# Mutating a helical minibinder against a bacterial YbjN domain-containing protein

The surface covered by the binder was a stretch of β-strands and adjoining loops on a bacterial YbjN domain-containing protein. It offered aromatic and aliphatic side chains interspersed with amides and lysines, with the protein's C-terminal tail at one edge.

Target sequence: MSVARDPTSLARIQGDVQPVTDDSLKATLDGMGYEPKKLSKGFLISIKRDSWTYYIQLVLSSDSSKLGFNSNLGAVESPEAVTAEQWKKLLVSNEDIDPSFFYFDESHKKLYLHRSLDNRSLSASFLRQQIDNFCANIKSTGDLWKFTK

Starting binder sequence: SKKEKAEKRKEKRIKILKNLRKSLLKEFKEEAPDNPEMQKQISNVLQDAMDEVEDEIKEEEDLSEEEKEEAIKEELEILEDLYQMILKSLDSQ

Modelled complex:
Amino acid sequence: MSVARDPTSLARIQGDVQPVTDDSLKATLDGMGYEPKKLSKGFLISIKRDSWTYYIQLVLSSDSSKLGFNSNLGAVESPEAVTAEQWKKLLVSNEDIDPSFFYFDESHKKLYLHRSLDNRSLSASFLRQQIDNFCANIKSTGDLWKFTK
Amino acid sequence: SKKEKAEKRKEKRIKILKNLRKSLLKEFKEEAPDNPEMQKQISNVLQDAMDEVEDEIKEEEDLSEEEKEEAIKEELEILEDLYQMILKSLDSQ
């Protein structure tokens, strides 16, 4: 297989499945009408739905193998004041919102909703579906994170 | 020492950015005083951007004076761009 010794040729044979880069992600988001704003890491988009606006950070992992969604749900200035029952309800809800999940950034004391996607075949329609579902998860769980500031 | 001076310059940059964030948040509260949920959202958006910039500044290698000026300009643009995005969403209610 003399043709196969060129890694570029192998990538083109498999090339229907190519990871997005920051540039192609931005272009895709622009083409979808989201008007992404560059952050230190990744991009921020805003999605107005009815009378509410969702803010989602989209960030490629350091090795570019994953595309992450982050949404800040608010600060938890005194984590020890949040009851075990409140934390448990967040964990229980993860079953209903998979592949989204809650996480707590202890260094900055912030609660987030997060989702991670494989960065292998991110069509615009798939990305739009994932963004819509992520927004739905933020909305459906609102009662669970009302304790944030 | 050289290391102490570098750390103080980093602290000064962070203070400038924090002051801008406070000013933008104050301005937004004046623009939308009856919308506490949106005030919370802009506070969160600006704080996230600020935290990322702070983390990068703290891990930064020594930069030339030209590199520092460009970094500050980019950092300020990030915050201002986010603020303008949020103001734009108010107008499109």

The 93-residue binder initially laid its second helix across this surface, from target Trp52 and Tyr55, past Asn72, to His108 and Lys110. Its third helix rested against target Leu39 and Leu44. Each design was made from the incumbent, the best sequence up to that point, and compared with it. All structures and outcomes here were computed, and no affinity was measured.

## 1. E27H

Think of E27H as a predicted upgrade to binding. Neither the glutamate nor the histidine, in helix 1, held a steady contact with the target. Elsewhere, binder Asn44 gained a hydrogen bond to the backbone of target Asn72, Ser89 bonded to target Thr53, and Asp81 settled against target Lys37, while Leu82 left target Leu44. The benefit may therefore have been indirect. This design became the incumbent.

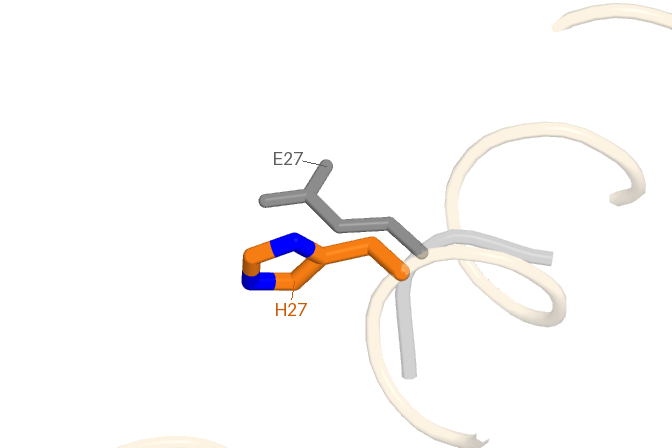
E27H, with no target residue near enough to draw; close-ups show the old side chain in gray, the new one in orange and target residues in blue. These views use one predicted model apiece and draw its polar contacts as dashes; the text follows the consensus of the predictions, so the two can differ.

## 2. V45Y, A49G and V53I

The computed consequence of V45Y, A49G and V53I was much weaker binding, with no reliable pose. In helix 2, Val45 had rested on target Tyr55, Ala49 had no steady partner, and Val53 grazed target Ser40. A tyrosine could have crowded the interface and a glycine could have loosened the helix, but their effects could not be separated.

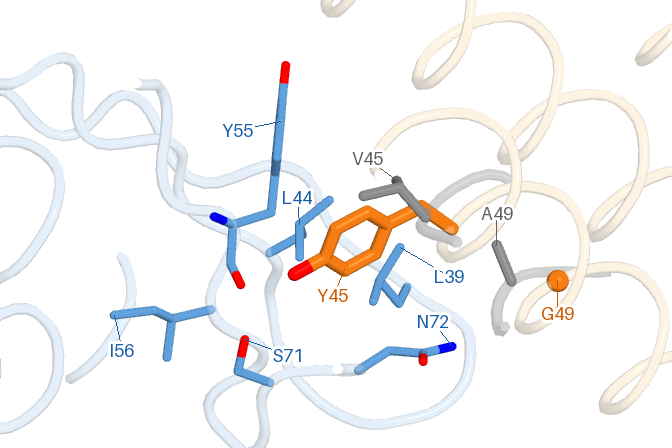
V45Y and A49G, with target Leu39, Leu44, Tyr55, Ile56, Ser71 and Asn72.

## 3. D48E

For the D48E variant, predicted binding strength fell sharply, and the complex could not be modelled with confidence. Binder Asp48, midway along helix 2, had hydrogen-bonded to target Asn72 and Tyr112 and formed a salt bridge with Lys110. Glutamate keeps the charge but carries it one methylene farther out, perhaps where those partners could no longer satisfy it.

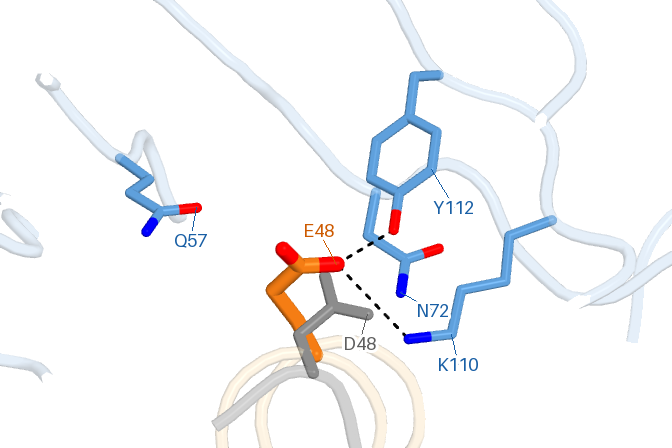
D48E, with target Gln57, Asn72, Lys110 and Tyr112.

## 4. K40T

K40T amounted to a downgrade in predicted binding. Binder Lys40 had reached from helix 2 to the target's tail, hydrogen-bonding to Thr148, backbone included, and lying against Lys149. Threonine only brushed Lys149, probably being too short to span the gap. The bonds from binder Asn44 and Glu52 to the target backbone also disappeared.

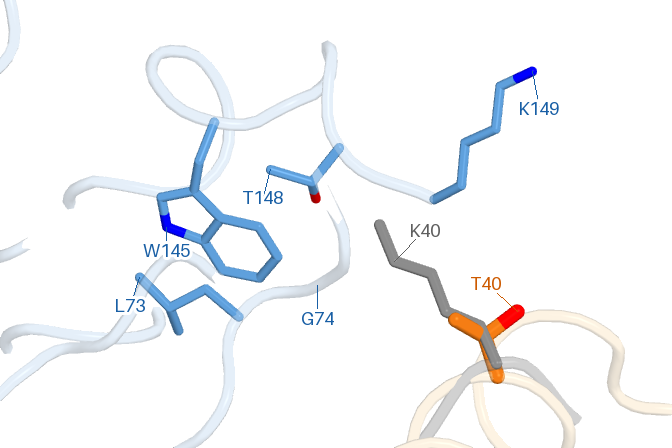
K40T, with target Leu73, Gly74, Trp145, Thr148 and Lys149.

## 5. E52D

The result of E52D was essentially preserved binding in the prediction. Binder Glu52, in helix 2, had hydrogen-bonded to target Gln57 and the backbone of Lys41, whereas the shorter aspartate merely skimmed those residues and Ser40. The bonds apparently contributed little, as can happen when water competes for the same groups. The incumbent kept its glutamate.

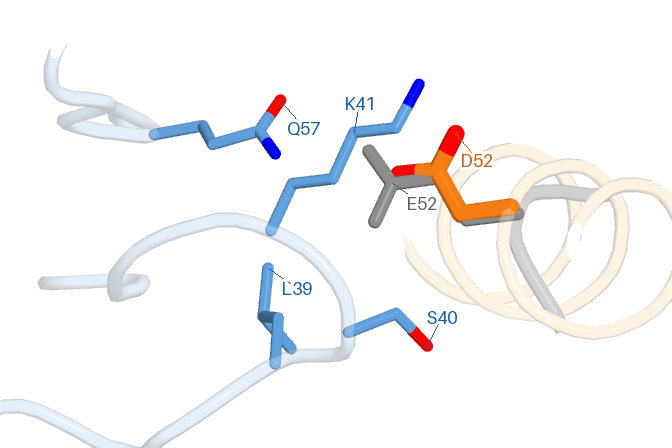
E52D, with target Leu39, Ser40, Lys41 and Gln57.

## 6. E60D

With E60D, modelled binding strength declined. This binder loop position had no steady target contact with either acid. Binder Leu82 regained target Leu44, while Asp81 lost target Lys37 and Met85 lost target Ile45, but these distant changes offered no clear explanation.

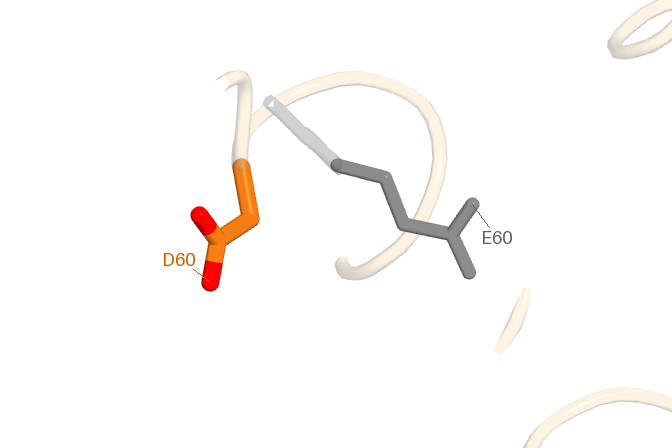
E60D, with the old binder laid onto the new pose and no target residue near enough to draw.

## 7. N44Y, D48W and S92Y

Taken together, N44Y, D48W and S92Y were a severe downgrade to computed binding. Binder Tyr44 kept the bond to the backbone of target Asn72 and added packing on Tyr55. Trp48 spread across the strands from target Leu44 to Tyr112, but gave up the aspartate's hydrogen bonds and salt bridge. Tyr92, in helix 3, scarcely met target Lys48, to which the serine's backbone had bonded.

Binder Glu37 also left target Trp52, and Lys40 let go of Thr148. The added bulk may have levered that end of helix 2 away, though no single mutation could be blamed.

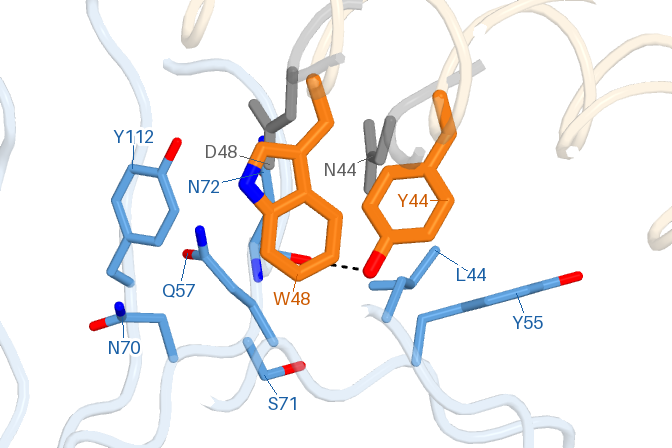
D48W and N44Y, with target Leu44, Tyr55, Gln57, Asn70, Ser71, Asn72 and Tyr112.

## 8. D48Q, S92D and Q93E

The predicted consequence of D48Q, S92D and Q93E was stronger binding. Binder Gln48 still lay against target Asn72 and Tyr112, but exchanged the aspartate's polar interactions for a hydrogen bond to Gln57. At the binder's C-terminus, the new acids made no steady contact, forfeiting a backbone bond and a glancing touch with target Lys48. Binder Asn44 added a bond from its own backbone to target Asn72, and Val45 gained target Leu44, while Leu82 lost target Leu39.

Glutamine is about as long as glutamate, so length alone was unlikely to explain D48E. A neutral amide, able to donate as well as accept hydrogen bonds, may fit better at that reach, although the added acids might also have helped near a lysine-rich surface. All three mutations entered the incumbent.

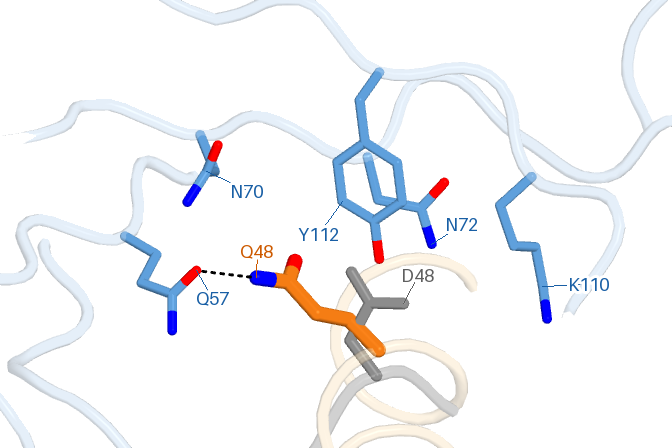
D48Q, with target Gln57, Asn70, Asn72, Lys110 and Tyr112.

## 9. E37Q

For the E37Q variant, the expected strength of binding grew. Like the glutamate, binder Gln37 lay against target Trp52 near the start of helix 2, but it added a hydrogen bond to the backbone of Thr53. The amide can donate to a backbone carbonyl, which a carboxylate cannot, and this plausibly accounted for the gain. The mutation was carried forward.

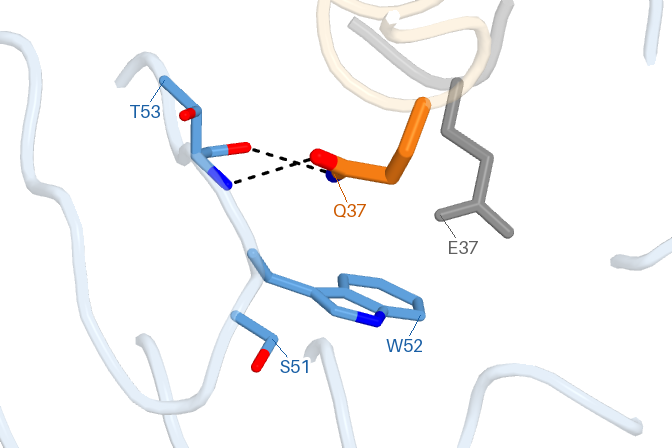
E37Q, with target Ser51, Trp52 and Thr53.

## 10. E56L

Think of E56L as a step down in predicted binding. Binder Glu56, late in helix 2, had only grazed target Ser40, and leucine found no steady partner. Helix 1, which in the incumbent now lay against the target, lost the contacts of Ile16 with target Lys38 and Leu39 and of Leu20 with Leu39. Helix 3 gained contacts on the same loop through Ile78 and Met85. This suggested a less favorable seating, though how leucine caused it was unclear.

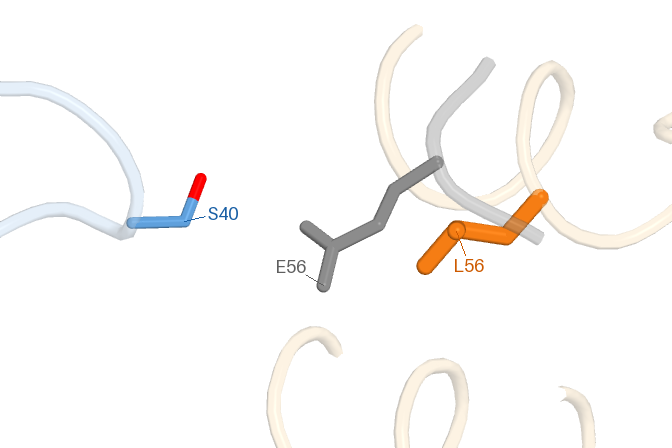
E56L, with target Ser40.

## 11. I16D

The modelled effect of I16D was greatly weakened binding. Binder Ile16 had packed on target Lys38 and Leu39, while aspartate made no steady contact. Its helix 1 neighbors Leu20, Ser23 and Leu24 lost their target contacts too, and binder Arg21 came close to the like charge of target Lys110. New contacts from binder Gln41 and Glu75 did not compensate. A short, charged side chain was probably a poor partner for the leucine and the lysine's aliphatic stem.

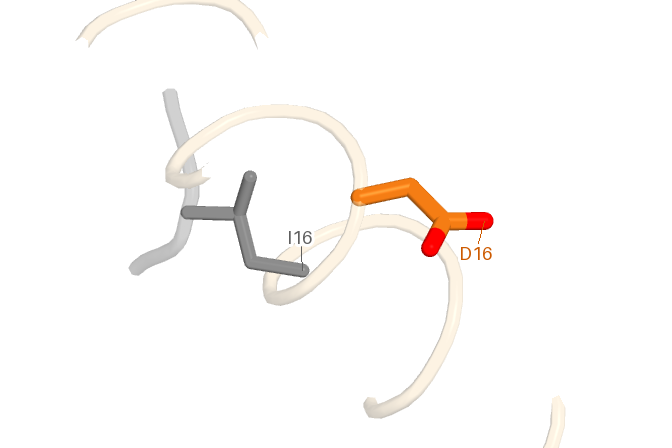
I16D, with the old binder laid onto the new pose and no target residue near enough to draw.

## 12. Q37Y, M38Q and Q41F

With Q37Y, M38Q and Q41F in helix 2, predicted binding strength dropped steeply and the pose shifted. Binder Tyr37 kept target Trp52 and reached Gly142 and Trp145, but lost the bond to the Thr53 backbone. Gln38 made such a bond, where methionine had only packed on Thr53. Phe41 extended the glutamine's contact with target Tyr55 to Trp52, Tyr54, Ile138 and Trp145. Meanwhile binder Ile16 and Leu20 came off target Leu39, so the new aromatic packing may have come at the expense of helix 1.

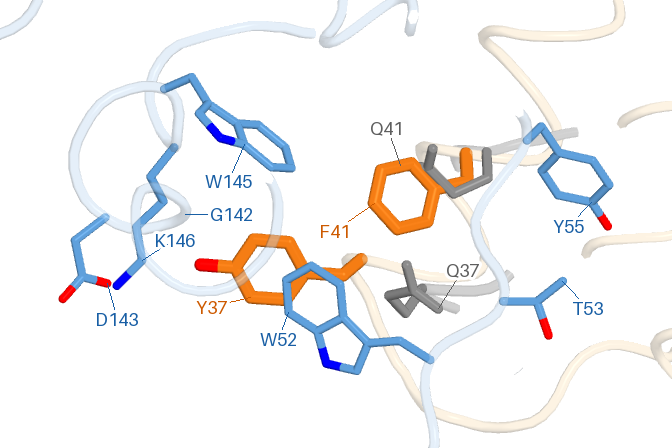
Q41F and Q37Y, with target Trp52, Thr53, Tyr55, Gly142, Asp143, Trp145 and Lys146.

## 13. I16M, Q48K and E56Q

The combination of I16M, Q48K and E56Q was a major downgrade in computed binding and left no dependable pose. It altered binder Ile16 on the target's Lys38–Leu39 loop, Gln48 at its bond with target Gln57, and Glu56 beside target Ser40. A lysine at binder position 48 might have been repelled by target Lys110, but that mutation was not tested alone.

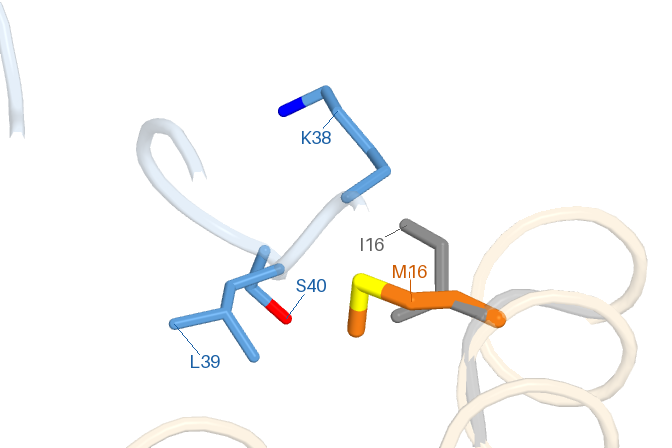
I16M, with the variant laid onto the earlier design's pose, beside target Lys38, Leu39 and Ser40.

## 14. K40E, N44Q and E52F

K40E, N44Q and E52F led to much weaker predicted binding, in a different pose. Binder Glu40 lacked the lysine's bonds to target Thr148 and only brushed Lys146. Gln44 lay on target Trp52 and Trp145, having left Asn72. Phe52 traded the glutamate's bond to target Gln57 for packing on Leu44, Tyr55, Ser71 and Asn72. Helix 2 seemed to have slid along the surface, abandoning its polar anchors.

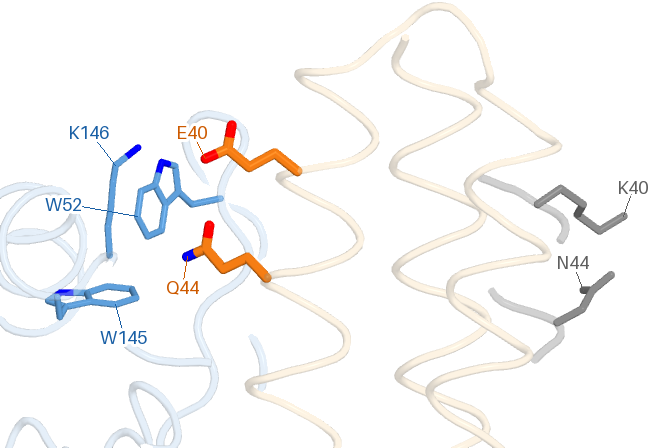
N44Q and K40E, with the old binder laid onto the new pose, beside target Trp52, Trp145 and Lys146.

## 15. N44T

For the N44T variant, modelled binding strength shrank drastically, and no trustworthy pose emerged. Binder Asn44 had packed on target Asn72 and hydrogen-bonded with it, using the backbone on both sides. Threonine is shorter, lacks the amide and is less comfortable in a helix, any of which could have disturbed that pairing.

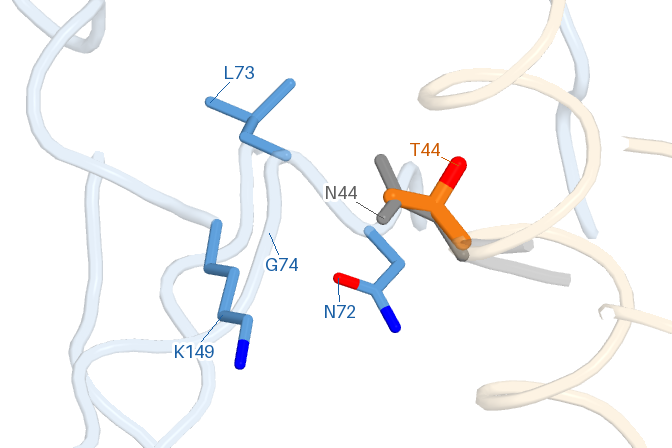
N44T, with target Asn72, Leu73, Gly74 and Lys149.

## 16. E54L

E54L proved a large downgrade to expected binding. Binder Glu54, in helix 2, had made only fleeting contact with target His108, and leucine made no steady contact at all. In helix 1, Ile16 lost target Lys38 and Leu39, and Ser23 lost target Lys37. The local contacts did not explain so large an effect.

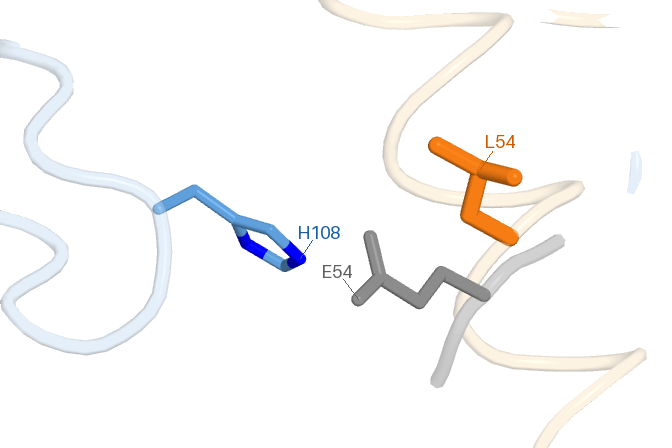
E54L, with target His108.

## 17. N44D

The predicted consequence of N44D was severely weakened binding, again without a credible pose. Aspartate has nearly the shape of binder Asn44, but replaces the amide's hydrogen-bond donor with a charged oxygen. If the asparagine donated to the backbone carbonyl of target Asn72, aspartate could not stand in for it.

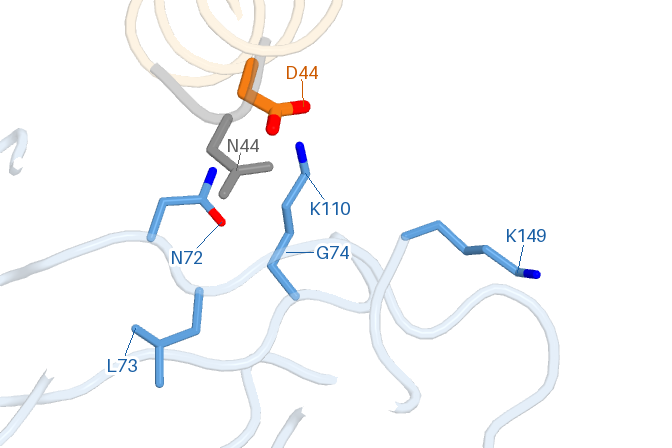
N44D, with target Asn72, Leu73, Gly74, Lys110 and Lys149.

## The final design and what the target wants

The best design overall was design 9, carrying E27H, E37Q, D48Q, S92D and Q93E. Its interface was modelled with confidence, and its predicted binding was far better than that of the starting binder.

Final binder sequence: SKKEKAEKRKEKRIKILKNLRKSLLKHFKEEAPDNPQMQKQISNVLQQAMDEVEDEIKEEEDLSEEEKEEAIKEELEILEDLYQMILKSLDDE

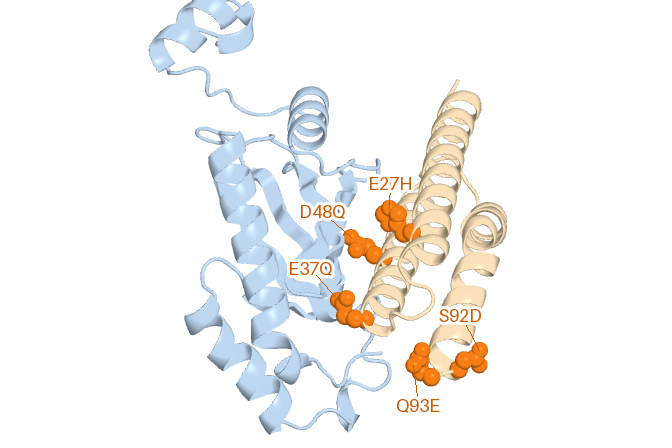
The whole final complex, with the target in pale blue, the binder in pale orange and side chains that differ from the start as orange spheres.

Along helix 2, the predictions favored precisely placed polar side chains. The clearest case was binder Asn44 against target Asn72, where neither threonine nor aspartate served. They also favored Gln37 for target Trp52 and the Thr53 backbone, and the long Lys40 for target Thr148. Gln48 fitted among target Gln57, Asn72 and Tyr112, although its benefit was never isolated. Binder Asp51 and Asp55 bonded to target His108, with Asp51 also pairing with Lys110, but neither was varied. Binder position 52 accepted either acid.

The preferred nonpolar contacts came from aliphatic side chains: binder Ile16 and Leu20 on target Leu39, and Leu24, Ile42 and Val45 on target Tyr55. In the final model, helix 1 also bonded to target Tyr55 through His27 and formed a salt bridge with target Lys48 through Glu31.

The predictions argued against aspartate at binder position 16, glutamate at 48, leucine in place of the peripheral Glu54 or Glu56, and shortening Glu60. Every design that added aromatics to helix 2 fared much worse, though always with other mutations present. The favored binder kept helix 1 seated on the target's Leu39 loop and met the strands with well-placed amides.